The target was a response regulator with a CheY-like receiver domain and a winged-helix DNA-binding domain.

Target sequence: MGANGPCTLLLVEDESRLRNLVAQVLKCEGYGVVEAADGREGVERFHDSGPFDLLLVDLNLPVFSGVEVCRQVRASDPDQRIMICSAAILADHERDLSLLGIGHFLTKPYRAEDLLAHIAFELAPRGRELATAPFKTRAL

Starting antibody Fv, with heavy (HC) and light (LC) chains each numbered sequentially: VH: QVQLVQSGAEVKKPGASVKVSCKASGYTFTSYVMHWVRQAPGQGLEWMGRINASRGITKYAPRLQDRVTMTRDTSTSTVYMELSSLRSEDTAVYYCARNGPYGMEYWGQGTTVTVSS VL: DVVMTQSPLSLPVTLGQPASISCKSSQSIDSEIISLFLNWFQQRPGQSPRRLIYEVSNRDSGVPDRFSGSGSGTDFTLKISRVEAEDVGVYYCMQNLLDYSTFGQGTRLEIK

Folding the sequences together gives this model.
């Protein structure tokens, strides 16, 4: 819904309780939210329910890993904004994601206010020349 | 059934500009990136840049970024490539190519641009 | 920027014999994921380019099985097991690393 609607997010998170909680927080903030429970569904929703202003992707997903979701999304839309939400971010993950141009991380657990701040930062209008440093946050 | 139909041949003088169009059909226009690639006579393929059809965001080859502009019109499913300050070495066939998940899967028929004095 | 270097640039081949084309990238990237964006194209005389191989080794739809791709890191190869008359044309490798595409110089395959 471009300039005439709310920002729309794709939330790729396999844990149903967390996914439901996060989706409600985002909806209460006025975002449109499409949910996916695994990596394959994430890629499918990206293609059939888009466009999205931001993807929120967990790294540890069944079927497709979060890195594979990011790879497939970048192959189709190199400008899609993506934020990684994960409990642990290994050096190999950071390396693979940096080769895909993805550098915005939110470490679990996080608070709703920090999640919303990170989303607002990523959605702010800016050129692509600025690199986003990883963020560290607290429990959600 | 994906089709990319480009505008017709152009003859230009040095210093002028040219704007080539590429009309897409057979797919959801805003779900894919469109690339522009040119080929001078007897030469290889040179990537010029690409445009995100949904977002309008562009990336250009460094050699050309001062002279190339890519735009799109989502209402007509058309992308445009404009090259300014033309020189004789810009004489080439210009192609649009749609990016699939793994690269430039579909190509237009090409548009010959001739720059001559 | 990534430079893709092909060899040979001219490849005369006898009908029915194999052909092999090398493509080397100027940047060594220590991840197999990035090399998966390597593609091969065929351009027959007077035609637009056609994708043959995607992700290093996957044949596109309708591409004969005599074409195969391989490689990793910075070194990639396109092979034609038995060259046919219809294979005449120019072959290009392409890499799309970090949203920038670069083509090799092309290899002109001719029947001698």
């Amino acid at each position: 819904m471009g300039a005439n609607g709310p920002c729309t997010l794709l939330l790729v998170e396999d844990e149903s309780r967390l996914r439901n909680l996060v989706a409600q927080v985002l909806k209460c903030e006025g975002y449109g939210v499409v949910e996916a429970a695994d990596g394959r569904e994430g890629v499918e929703r990206f293609h059939d329910s888009g466009p999205f202003d931001l993807l929120l992707v967990d790294l540890n997903l069944p079927v497709f890993s979060g890195v594979e979701v990011c790879r497939q999304v970048r192959a189709s839309d190199p400008d899609q904004r993506i934020m990684i939400c994960s409990a642990a971010i290994l050096a190999d993950h950071e390396r693979d994601l940096s080769l895909l141009g993805i550098g915005h991380f939110l470490t679990k657990p996080y608070r709703a206010e920090d999640l919303l701040a990170h989303i607002a930062f990523e959605l702010a209008p800016r050129g692509r020349e600025l690199a986003t440093a990883p963020f560290k946050t607290r429990a959600l | 059934q994906v089709q990319l139909v480009q505008s017709g041949a152009e003859v230009k003088k040095p210093g002028a500009s040219v704007k080539v169009s590429c009309k897409a059909s057979g797919y959801t226009f805003t779900s894919y990136v469109m690339h522009w690639v040119r080929q001078a006579p007897g030469q290889g393929l040179e990537w010029m840049g690409r445009i995100n059809a949904s977002r309008g965001i562009t990336k250009y080859a460094p050699r050309l970024q001062d002279r190339v502009t890519m735009t799109r019109d989502t209402s007509t499913s058309t992308v445009y490539m404009e090259l300014s300050s033309l020189r004789s070495e810009d004489t080439a066939v210009y192609y649009c190519a749609r990016n699939g998940p793994y690269g430039m899967e579909y190509w237009g028929q090409g548009t010959t641009v001739t720059v001559s004095s | 920027d990534v430079v893709m270097t092909q060899s040979p640039l001219s490849l005369p081949v006898t009908l029915g014999q194999p052909a092999s084309i090398s493509c080397k990238s100027s940047q060594s990237i220590d991840s197999e994921i990035i090399s998966l964006f390597l593609n091969w194209f065929q351009q027959r005389p007077g035609q637009s380019p056609r994708r043959l191989i995607y992700e290093v080794s996957n044949r596109d739809s309708g591409v004969p099985d005599r074409f195969s791709g391989s490689g990793s890191g910075t070194d990639f190869t396109l092979k034609i097991s038995r060259v046919e008359a219809e294979d005449v044309g120019v072959y290009y490798c392409m890499q799309n690393l970090l949203d920038y595409s670069t083509f090799g110089q092309g290899t002109r395959l001719e029947i001698k």

All structures and binding effects here were computed, not measured.

## LC I34L

We began with LC I34L, in CDR-L1, where the isoleucine had no stable contact with the target. The predicted effect on binding was essentially nil. The leucine did reach target L99, and LC F37 settled against target R71, but these contacts apparently added little. The starting design remained the parent sequence.

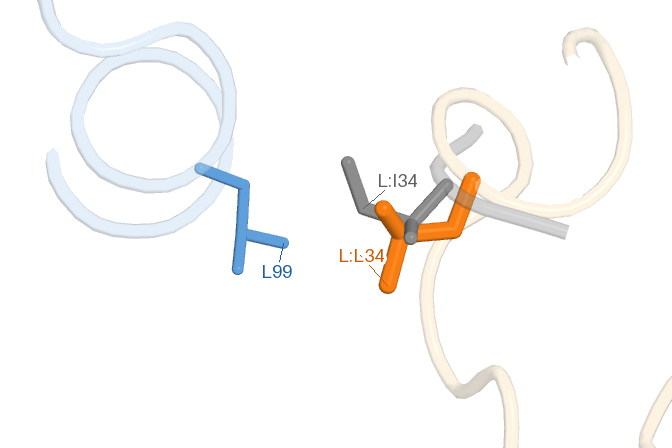
LC I34L near target L99, with the old side chain in gray, the new one in orange and the target in blue. Here and below, any dashes link polar atoms that lie close in one sampled model; the text counts only contacts that most of the models share.

## HC S54D

Next came HC S54D, at a CDR-H2 serine that grazed target P51. The prediction was a worse binder. The aspartate could not be placed reliably, so the cause stayed unclear, and the serine was kept.

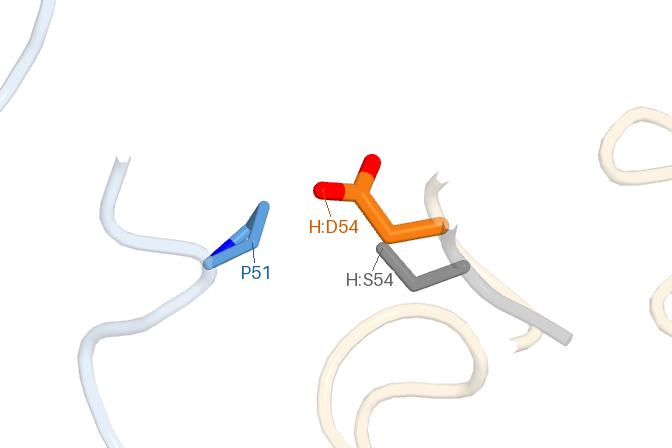
HC S54D near target P51.

## HC P101R with LC I34L

This mutant paired HC P101R, in CDR-H3, with LC I34L. The proline only brushed target A75, and the isoleucine had no regular partner. With both introduced, the modelled complex was far tighter, and this became the parent sequence.

The binder shifted, with HC R101 lying against target H47 and LC L34 against target L99. Among other rearrangements, HC N99 moved its hydrogen bond from the backbone of target A75 to that of S76. Since LC I34L alone had done little, the arginine's long reach probably mattered most, perhaps with help from the leucine.

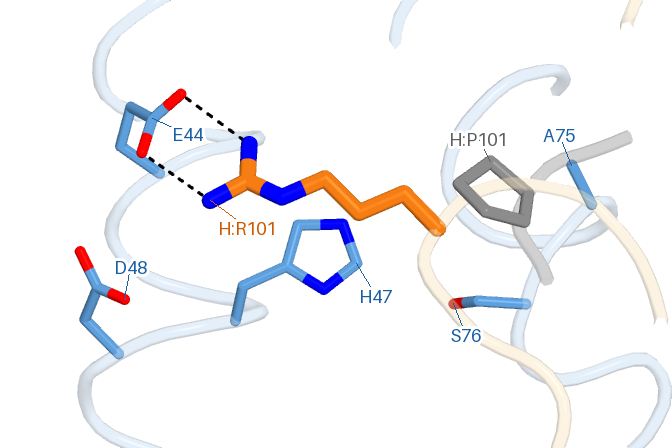
HC P101R with target E44, H47, D48, A75 and S76.

## HC Y102F

One position along, HC Y102F removed the hydroxyl from a tyrosine that hydrogen-bonded to target Q72. The substitution was computed to be strongly unfavorable and was dropped. The phenylalanine rested on target Q72 and A75, but the hydrogen bond was gone, and LC F37 lost target R71. A ring alone was apparently not enough.

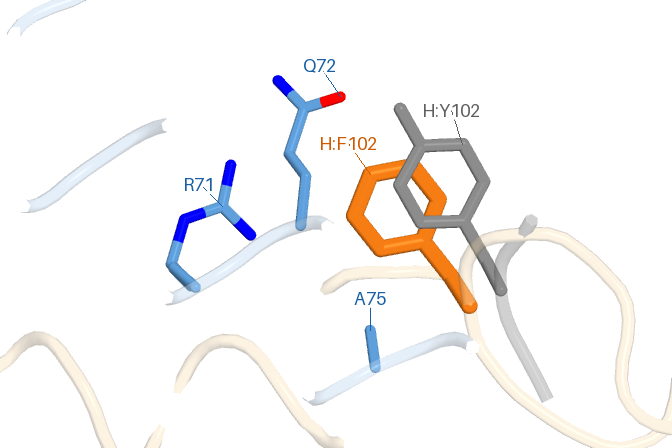
HC Y102F with target R71, Q72 and A75.

## LC L36K

Back in CDR-L1, LC L36K replaced a leucine that leaned on target R71. This gave a better predicted binder, which became the parent sequence. The lysine also lay along target R71, and LC I29 regained contact with target L99. Lysine's long hydrocarbon stem can stand in for leucine, but the contacts did not explain why a positive charge suited a site beside arginine.

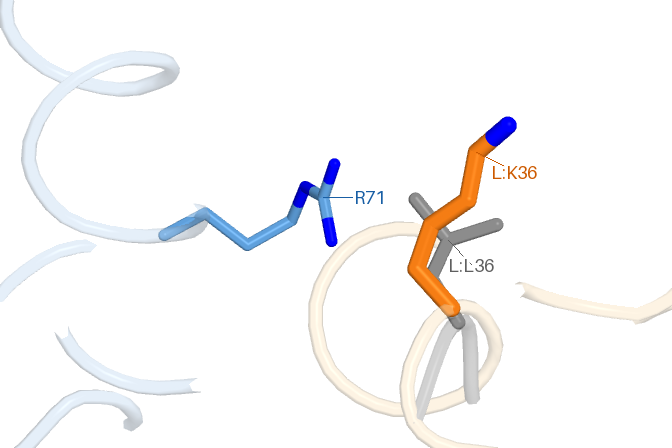
LC L36K beside target R71.

## LC L34W

What about a larger side chain? LC L34W enlarged the leucine that touched target L99. With tryptophan there, the complex was predicted to be far weaker, so the leucine stayed. The ring still met target L99, but a backbone hydrogen bond between HC G103 and target A75 disappeared. The bulk may have disturbed how the binder sat.

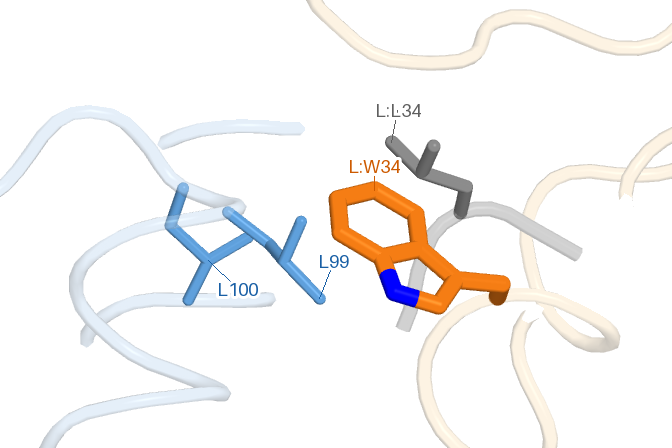
LC L34W with target L99 and L100.

## LC I29L

LC I29L changed the branching of another residue resting on target L99. The modelled effect was unfavorable, and the parent sequence stood. The leucine made no lasting contact, and HC G103 lost its bond to target A75, although HC R55 and N99 gained hydrogen bonds. These mixed changes offered no clear explanation.

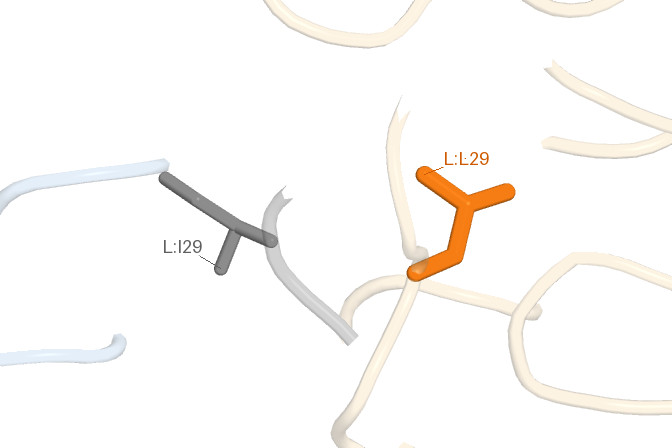
LC I29L, with the old binder overlaid on the new pose.

## LC E55Q

In CDR-L2, LC E55Q neutralized a glutamate that formed a salt bridge with target R71. The calculation returned a much worse binder, which was set aside. The glutamine only skimmed target R71, and the HC G103 backbone bond was lost. Because the two side chains are nearly the same size, the missing charge was the likely cause.

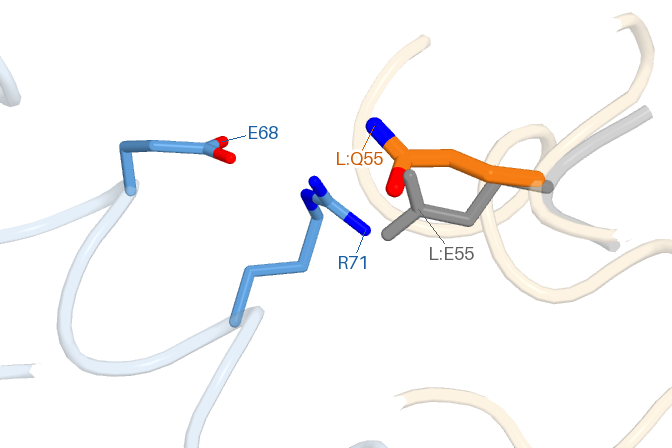
LC E55Q with target E68 and R71.

## HC R101G with LC K36Q

Then HC R101G and LC K36Q came together. By now the arginine formed a salt bridge with target E44 besides touching H47, while the lysine lay against target R71. With both replaced, the predicted complex was much weaker, and neither substitution was kept.

The binder moved, the glycine scarcely reached target A75 and S76, and the glutamine found no stable partner. HC N99 and G103 also lost their hydrogen bonds to the target backbone. Removing the arginine plausibly hurt, but the two effects could not be separated.

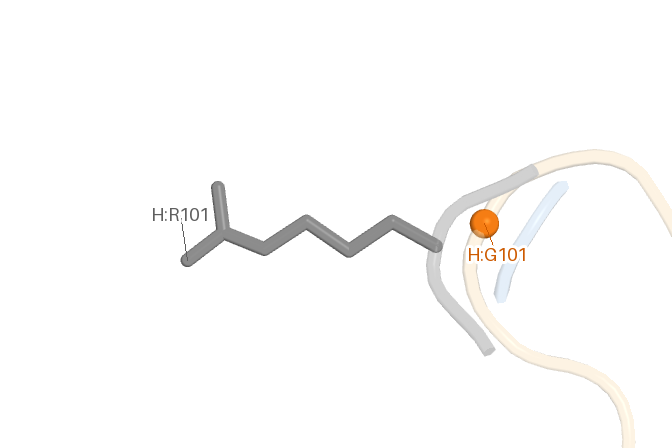
HC R101G, with the old binder overlaid on the new pose.

## LC L34Y with LC L98E

This mutant combined LC L34Y with LC L98E, in CDR-L3. The first leucine contacted target L99, and the second target R74, L100 and R128. The pair was predicted to be highly unfavorable and was discarded.

The tyrosine stayed against target L99 and hydrogen-bonded to its backbone, but the glutamate engaged nothing consistently, and the HC G103 bond was lost again. Bulk at LC 34, lost hydrophobic contact at LC 98, or both could have been responsible.

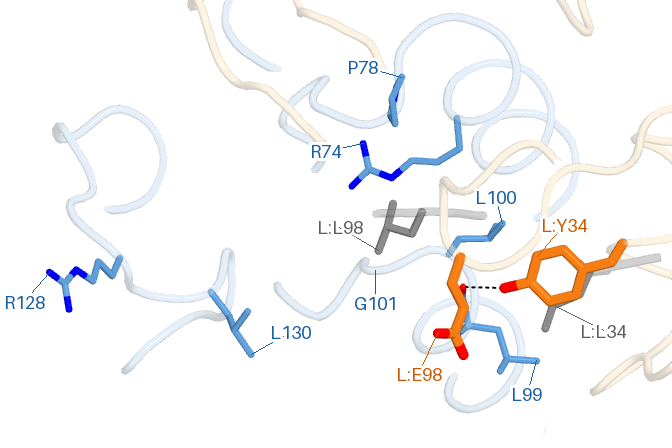
LC L98E and L34Y with target R74, P78, L99, L100, G101, R128 and L130.

## LC I29Q

LC I29Q put a polar side chain in place of the isoleucine on target L99. The result was a better binder by prediction, and it became the parent sequence. The glutamine made only glancing contact with target L99, and the charge of LC K36 now sat close to target R71. Neither change explained the gain, though glutamine may be more comfortable in a partly exposed position.

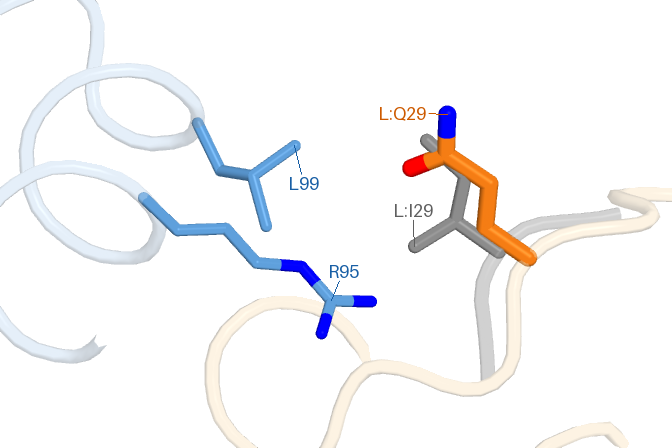
LC I29Q with target R95 and L99.

## LC D30E

Next door, LC D30E lengthened an aspartate that just reached target R95. With it introduced, the modelled complex was about as tight as before, so the aspartate stayed. The glutamate held no contact, suggesting that this position contributed little.

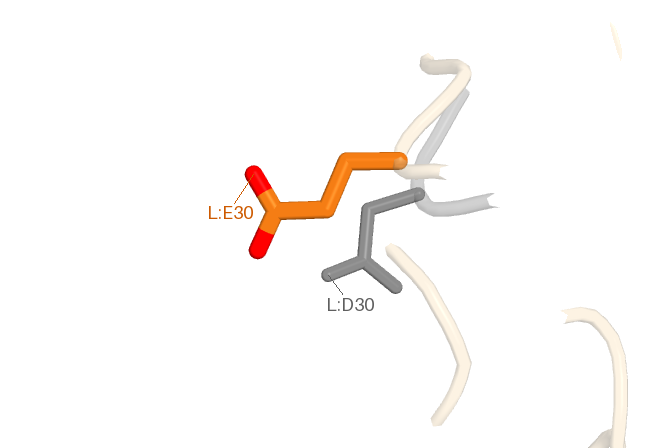
LC D30E in close-up.

## LC V56I

LC V56I enlarged a CDR-L2 valine with no regular target contact. It had no appreciable predicted effect and was not retained. The isoleucine found no partner either, which probably explained the indifference.

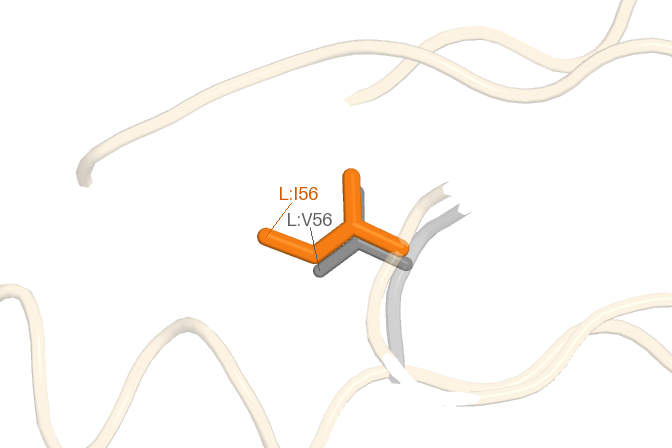
LC V56I in close-up.

## HC E105D

HC E105D shortened a CDR-H3 glutamate that had no stable hold on the target. Computed binding was about the same, and the parent sequence stood. The aspartate was likewise unengaged. Elsewhere, HC N99 gained a bond to the backbone of target A75 while LC F37 lost target R74, changes that may have offset each other.

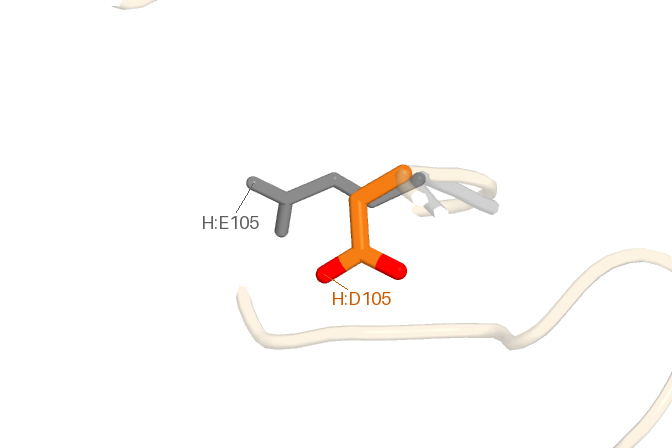
HC E105D in close-up.

## The design and its interface

The best design carried HC P101R and LC I29Q, I34L and L36K. It was predicted to bind far better than the starting antibody, with a confidently modelled interface.

Final sequence: VH: QVQLVQSGAEVKKPGASVKVSCKASGYTFTSYVMHWVRQAPGQGLEWMGRINASRGITKYAPRLQDRVTMTRDTSTSTVYMELSSLRSEDTAVYYCARNGRYGMEYWGQGTTVTVSS VL: DVVMTQSPLSLPVTLGQPASISCKSSQSQDSEILSKFLNWFQQRPGQSPRRLIYEVSNRDSGVPDRFSGSGSGTDFTLKISRVEAEDVGVYYCMQNLLDYSTFGQGTRLEIK

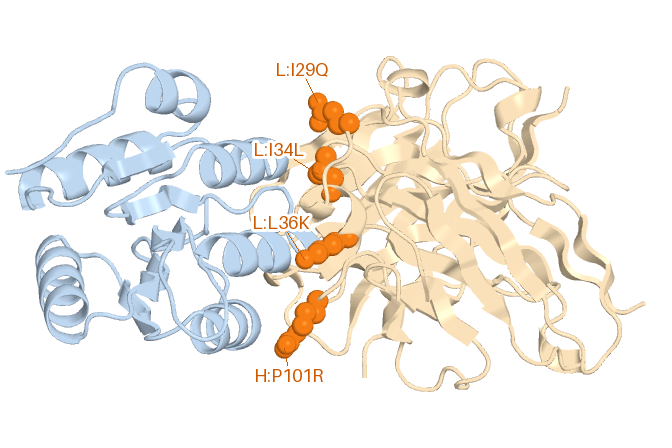
The final complex, with the target in pale blue, the binder in pale orange and the substituted side chains as orange spheres.

So what did this target want? In CDR-H3, the predictions favored a long, positive side chain at HC 101 for target E44 and H47, and tyrosine at HC 102, whose hydroxyl could reach target Q72. HC N99 and G103 hydrogen-bonded to the target backbone at S76 and A75. HC V33, R50, N52 and I57 covered the target's D77–D79 loop, though they were never varied.

On the light chain, the predictions favored a negative charge at LC 55 for target R71, lysine over leucine at LC 36, and glutamine at LC 29. Hydrophobic LC I33, L34, F37 and L98 covered the patch around target L99 and L100. The changes to avoid were removing the HC 102 hydroxyl or the LC 55 charge, and placing tryptophan at LC 34, leucine at LC 29 or aspartate at HC 54. HC R101G with LC K36Q, and LC L34Y with L98E, were also strongly disfavored, but were tested only as pairs.